Side-chain swaps in a minibinder for a peptidyl-prolyl cis-trans isomerase

The target was a peptidyl-prolyl cis-trans isomerase from Saprospirales.

Target sequence: MIVEEHNVVTLSYELRNGGPEGEVMEIMNVHYPFKFFCGSDQLLPAFEEQLRGLEEGDAFEFVLPPNLAYGEVDPEQILEIPRSLFDEGDESSLENVLVEGNFIVLSDEEGEDFNGKILSWNEEQVKVDFNHAMAGKTLHFKGVVLNIRKATVDELIRKQVVEEDGVRGWDWGVN

Starting binder sequence: LHIEFYGPDEAAAYDYISRRQREALRRAAERYGLSKEELVEARTIARNIPDPEEFAEKLREIFGERAR

Structure prediction before any mutation:
């Protein structure tokens, strides 16, 4: 049985930034592995393509350049926003927030969150990069195919993994 | 408008988890003595468990029995 459409695949992997010695960004291991329905459209297409045809127990290691991952940095997502939005309690507080490279989250009143990275600032404005944290990055994946099974009828209909599906299945496998 | 900050931790920013999940993670890190890689593992798990209480329980299940 191989990684292909209509199979449910369980993986372990590490995701690193840039290459095999890069900063570790994700770990999915046997304690909490990654499980997905092949053809769900919820994964990076290049990630799923690299796994296609692998068997249980197969190791994998591959690199996705930005155009196959989260894309290039979009200069239009680098914005200057009013410094007043950082509500200036006292200057020592602001000094700890306005640091080059600090990551922030801006939440609006509708509950929408915007992740940003502080690039620079002056007395009136803060320059913030709102690109996805992985934009412009090459992604290094290394892992193992832990299990492959056929999707159930319910999973085929939903095009997603169904575990603890509100049905008390005695034989529900966690594989 | 509300602003929170993560500091320079790019992995934490990448995972993007709620304030309550971040607090659960901080408490778990102290309680179980999580290593740097165990913190990344725990943050990665959070993306699949949006409910902070369920997330905290999962961390207890994984790391509480292997406390060092």
């Amino acid at each position: 049985m191989i990684v292909e459409e209509h199979n449910v695949v369980t993986l372990s992997y590490e995701l690193r930034n840039g290459g095999p010695e890069g900063e570790v960004m994700e770990i999915m291991n046997v304690h909490y592995p990654f499980k997905f329905f092949c053809g769900s459209d919820q994964l990076l297409p290049a990630f799923e393509e690299q796994l296609r045809g692998l068997e249980e127990g197969d190791a994998f290691e591959f690199v996705l350049p930005p155009n196959l991952a989260y894309g290039e940095v979009d200069p239009e997502q680098i914005l200057e926003i009013p410094r007043s939005l950082f509500d200036e309690g006292d200057e020592s507080s602001l000094e700890n927030v306005l640091v080059e490279g600090n990551f922030i989250v801006l939440s609006d009143e509708e509950g929408e969150d915007f992740n940003g990275k502080i690039l620079s600032w002056n007395e009136e404005q803060v320059k913030v990069d709102f690109n996805h944290a992985m934009a412009g990055k090459t992604l290094h994946f290394k892992g193992v195919v832990l299990n492959i099974r056929k999707a159930t009828v319910d999973e085929l209909i939903r095009k997603q993994v169904v575990e603890e599906d509100g049905v008390r299945g005695w034989d529900w496998g966690v594989n | 408008l509300h602003i929170e900050f993560y500091g320079p931790d790019e992995a934490a920013a990448y995972d993007y988890i709620s304030r309550r999940q971040r607090e659960a993670l901080r408490r778990a890190a102290e309680r179980y003595g999580l290593s740097k890689e165990e913190l990344v593992e725990a943050r990665t798990i959070a993306r699949n468990i949006p409910d902070p209480e369920e997330f905290a329980e999962k961390l207890r299940e994984i790391f509480g029995e292997r406390a060092r």

All structures and outcomes here were computed rather than measured, and real binding may differ.

The first trial changed binder phenylalanine 5 to tryptophan, glutamate 10 to phenylalanine and tyrosine 14 to phenylalanine. On the target, Phe5 had touched Val97, Glu10 had paired with Lys137, and Tyr14 had lain against Met25, His132 and Met134 while hydrogen bonding to Glu26 and Tyr70. Predicted binding was weaker. The binder shifted, Phe10 found no steady partner and Phe14 moved to target Phe103 and Val105. Losing the polar anchors may have been responsible.

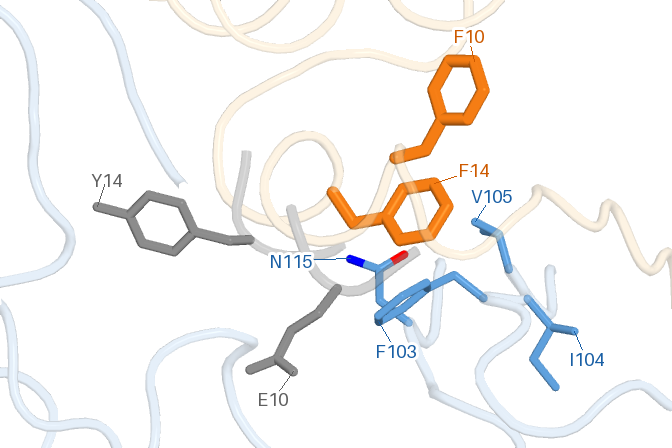
Tyrosine 14 and glutamate 10 to phenylalanine near target Phe103 and Val105, with the old binder laid onto the new pose (old side chains gray, new orange, target blue). Dashes in these pictures mark polar contacts in a single prediction; a bond that most other predictions lack is treated as absent in the text.

The second trial swapped alanine 12 to phenylalanine and lysine 58 to glutamate. Ala12 had no steady contact, and Lys58 had rested on target Tyr32. The pair was predicted to be harmless but brought no gain, so the starting design remained the template, the best design so far. Glu58 added a hydrogen bond to Tyr32, apparently of little value in this setting, and Phe12 stayed unengaged.

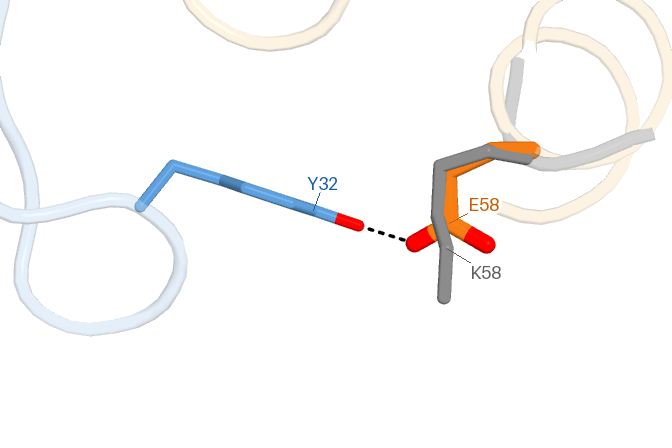
Lysine 58 to glutamate beside target Tyr32, with the old binder laid onto the new pose.

The third trial combined glycine 7 to serine with alanine 12 to phenylalanine. Gly7, just past the binder's strand, had made a backbone hydrogen bond with target Phe103. Predicted affinity decreased sharply, and the binder could not be placed reliably. Since Phe12 had been tolerated before, suspicion fell on serine, which allows fewer backbone shapes than glycine.

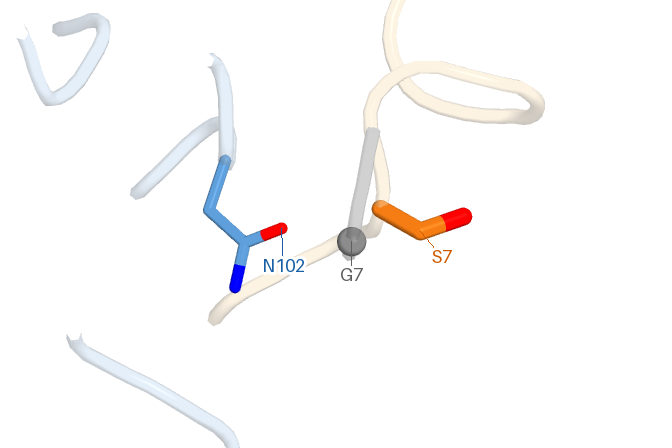
Glycine 7 to serine near target Asn102.

In the fourth trial, the swaps were tyrosine 14 to phenylalanine, arginine 47 to lysine and isoleucine 62 to alanine. Tyr14 and Arg47 had held target Glu26 by a hydrogen bond and a salt bridge, while Ile62 had touched target His31 and Tyr32. The variant greatly underperformed in silico. No dependable complex emerged to show why, though disturbing two partners of Glu26 together may have contributed.

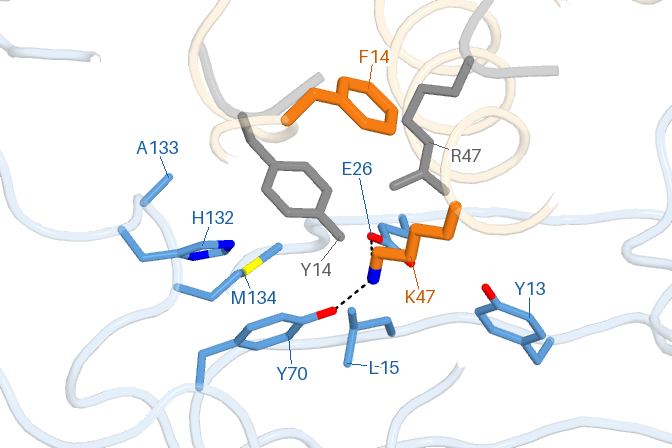
Tyrosine 14 to phenylalanine and arginine 47 to lysine, with target Glu26, Tyr70, His132 and Met134.

The fifth trial changed histidine 2 to asparagine and glycine 7 to serine, whose backbones had bonded to those of target Ser107 and Phe103. Predicted binding was far weaker, and the binder's position was uncertain. Ser7 had now accompanied this result twice, although it was never tested alone.

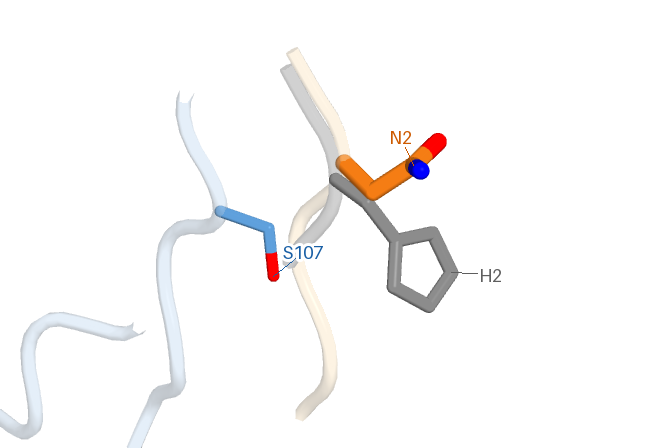
Histidine 2 to asparagine beside target Ser107.

The sixth trial swapped tyrosine 14 to tryptophan, asparagine 48 to leucine and isoleucine 62 to serine. Tyr14 had bridged target Glu26 and Tyr70, and the other two had leaned on target Tyr32. The set was predicted to be very harmful. Without a trustworthy bound structure the cause stayed open, but two separate patches had been altered at once.

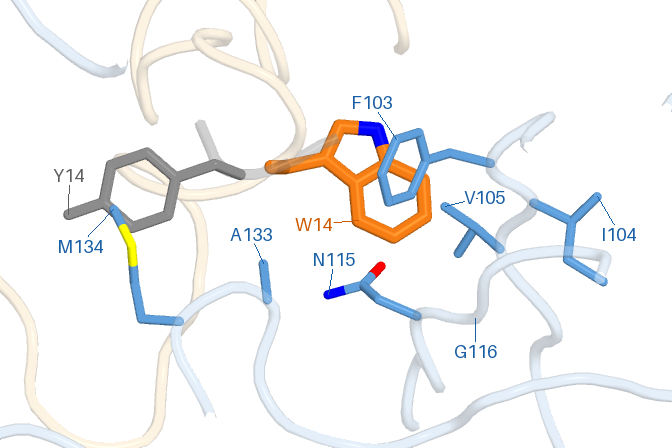
Tyrosine 14 to tryptophan among target Phe103, Val105, Asn115 and Met134.

The seventh trial changed glutamate 41 to tyrosine, asparagine 48 to histidine and lysine 58 to glutamate. Glu41, on the second helix, had touched target Ile27 and hydrogen bonded to target Asn29 and His31, while Asn48 and Lys58 had met target Tyr32. This variant outperformed the template in silico and replaced it. In a shifted pose, Tyr41 kept the bond to Asn29 and reached Tyr32, His48 bonded to the backbone of target Pro33, and Glu58 bonded to Tyr32. Surrounding that tyrosine with rings and a hydrogen bond acceptor probably helped, though no single swap could be credited.

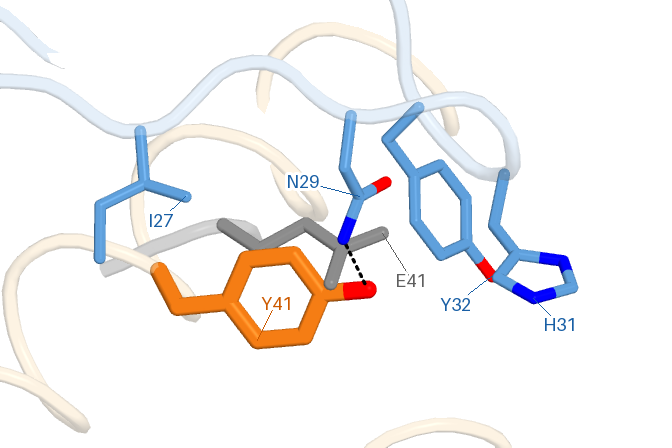
Glutamate 41 to tyrosine with target Ile27, Asn29, His31 and Tyr32.

The eighth trial swapped histidine 2 to leucine, glutamate 4 to tyrosine and lysine 36 to asparagine. His2 and Glu4 had paired with the backbone of target Ser107 and Val105, and Lys36 had grazed target Glu23. Predicted affinity was essentially unchanged, and the swaps were not kept. Both backbone bonds survived, with Tyr4 also lying on Val105, suggesting that these strand positions worked mainly through their main chain.

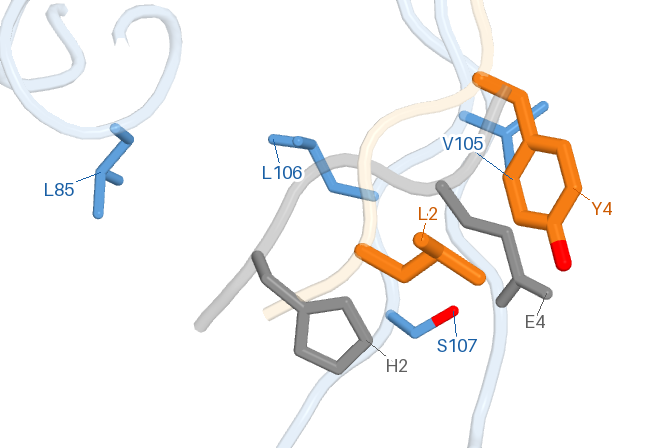
Glutamate 4 to tyrosine and histidine 2 to leucine along target Val105, Leu106 and Ser107.

The ninth trial changed aspartate 15 to isoleucine and glutamate 37 to leucine. Asp15, in the loop after the strand, had no lasting contact, and Glu37, on the second helix, had touched target Val24. Predicted binding was stronger, and the variant became the template. Ile15 met target Asn115, Leu37 covered target Val24 and Ile27, and a shift settled binder Phe5 against target Phe86, Val97 and Ile104. Trading two carboxylates for nonpolar groups plausibly improved packing and eased repulsion from an acidic target.

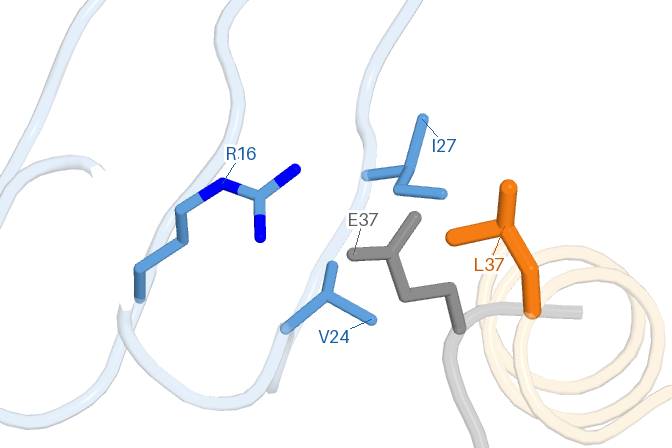
Glutamate 37 to leucine near target Arg16, Val24 and Ile27.

The tenth trial swapped proline 8 to glycine and glutamate 58 to lysine. Pro8 had rested on target Gly101, and Glu58 had hydrogen bonded to target Tyr32. A large decrease in predicted affinity followed. Lys58 touched Tyr32 without that bond, Gly8 only brushed target Asn102, and binder Ile15 and Tyr16 lost contacts as the pose moved. A looser loop and the missing bond may both have counted.

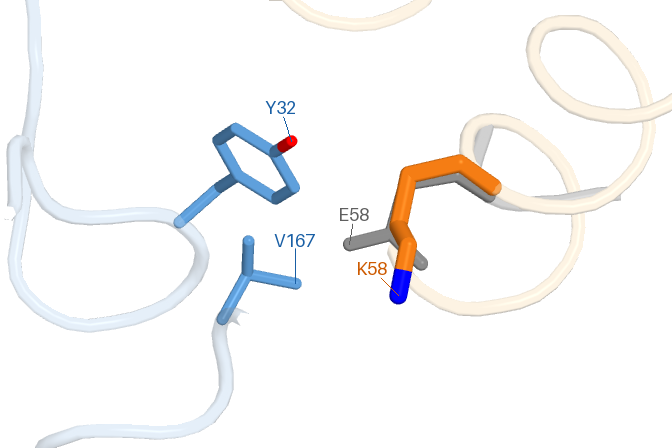
Glutamate 58 to lysine near target Tyr32 and Val167, with the old binder laid onto the new pose.

In the eleventh trial, the swaps were alanine 12 to isoleucine, arginine 43 to lysine and histidine 48 to aspartate. On the target, Ala12 had touched Met25, Arg43 had formed a salt bridge with Glu26, and His48 had engaged Tyr32 and the Pro33 backbone. The variant underperformed badly in silico and gave no reliable arrangement. One possible cause was that aspartate lacks a ring and cannot donate a hydrogen bond to a backbone carbonyl.

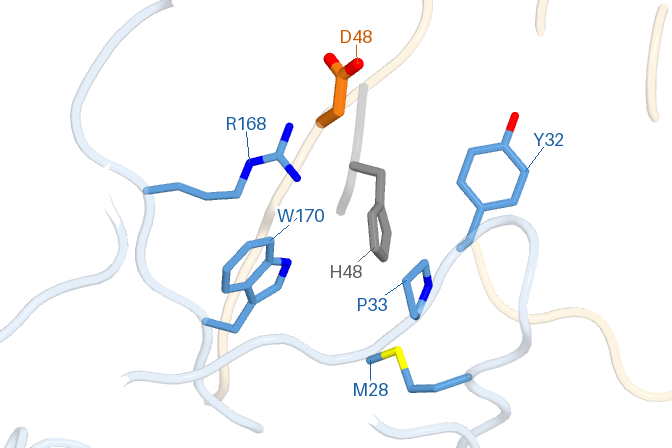
Histidine 48 to aspartate near target Met28, Tyr32 and Pro33, with the variant laid onto the template's pose.

The twelfth trial changed leucine 1 to tyrosine, glycine 7 to tyrosine and tyrosine 16 to leucine. Leu1 had touched target Leu85, Gly7 had skimmed target Asn102 and Phe103, and Tyr16 had lain against target Asn115, His132 and Ala133, bonding to the backbone of the last. Predicted binding was much weaker. Tyr1 gained neighbors and Tyr7 remained marginal, but Leu16 touched only target Trp172. Losing the ring and hydroxyl at position 16 was a likely cost, perhaps alongside losing the glycine.

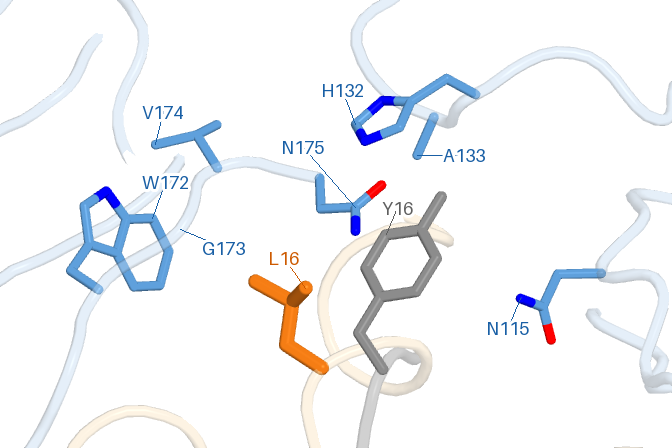
Tyrosine 16 to leucine with target Asn115, His132, Ala133 and Trp172.

The thirteenth trial swapped histidine 2 to threonine and proline 8 to glycine, which had contacted target Ser107 and Gly101 respectively. The pair was predicted to be harmful. Thr2 kept the backbone bond, but Gly8 made only glancing contacts, and binder Tyr16 left target His132 and Ala133. Both Gly8 variants had displaced Tyr16, suggesting that proline's rigidity helped position the loop.

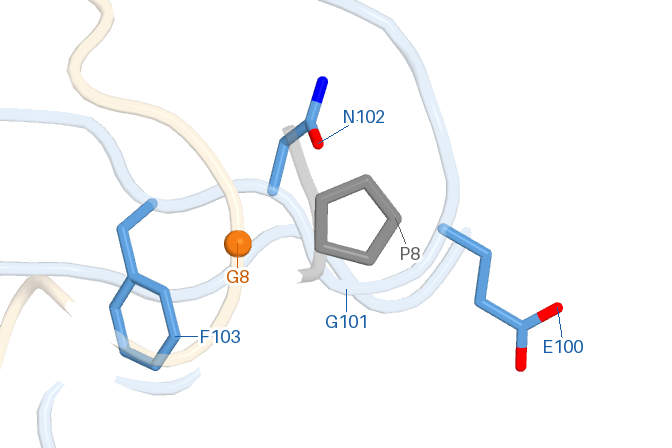
Proline 8 to glycine beside target Gly101, Asn102 and Phe103.

The fourteenth trial changed leucine 1 to methionine, tyrosine 16 to arginine and valine 40 to alanine. Leu1 had met target Leu85, Tyr16 had occupied its site by target Ala133, and Val40 had covered target Glu26 and Ile27. Predicted affinity decreased steeply. The binder shifted, neither Met1 nor Arg16 held a partner, and Ala40 scarcely reached the surface. Packing thus suffered at all three sites, and any of them could have explained the loss.

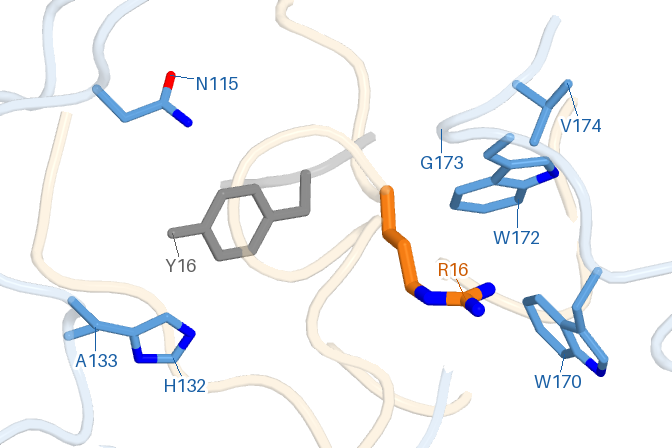
Tyrosine 16 to arginine with target Asn115, His132, Ala133 and Trp172.

The fifteenth trial swapped glycine 7 to methionine and lysine 36 to asparagine. Gly7 had lightly touched target Asn102 and Phe103, while Lys36 had no stable partner. The variant underperformed in silico. Met7 made a backbone bond with Phe103, but the pose moved and binder Phe5 lost its nonpolar neighbors. Asn36 remained unengaged and had been tolerated earlier, so replacing the glycine was the likelier cause.

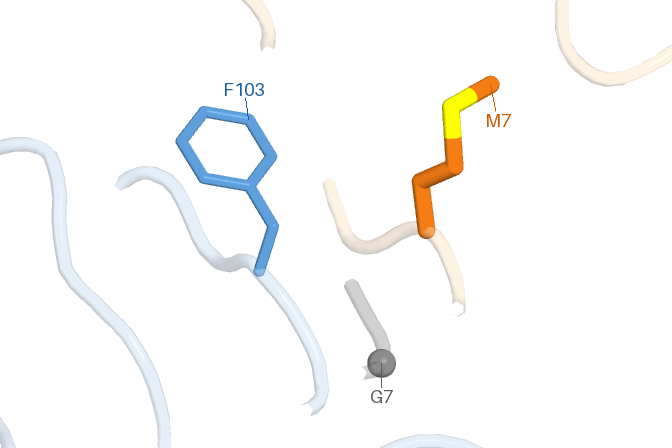
Glycine 7 to methionine beside target Phe103, with the old binder laid onto the new pose.

The best design was the template from the ninth trial, carrying Ile15, Leu37, Tyr41, His48 and Glu58. Its interface was modelled with confidence, and its predicted binding was far stronger than that of the starting design.

Final binder sequence: LHIEFYGPDEAAAYIYISRRQREALRRAAERYGLSKLELVYARTIARHIPDPEEFAEELREIFGERAR

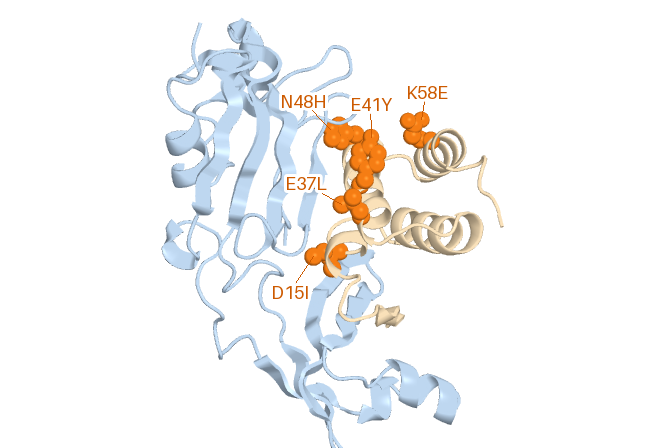
The final complex, with the target pale blue, the binder pale orange and side chains that differ from the start as orange spheres.

The predictions favored a binder strand that paired through the backbone at positions 2, 4 and 6 with target Ser107, Val105 and Phe103, setting binder Phe5 against target Phe86, Val97 and Ile104. In the following loop they favored Gly7 and Pro8, probably for shape, a nonpolar residue at 15, and a tyrosine at 16 that reached the backbone of target Ala133.

On the binder's helices, the preferred design placed aliphatic side chains at 37 and 40 over target Ile27, an arginine at 43 opposite target Glu26, and Tyr41, His48 and Glu58 around target Tyr32. The predictions disfavored variants that replaced binder Gly7, Pro8, Tyr14 or Tyr16, shrank Val40, or put leucine or aspartate at 48. Because every trial combined swaps, these preferences for single positions remained inferences.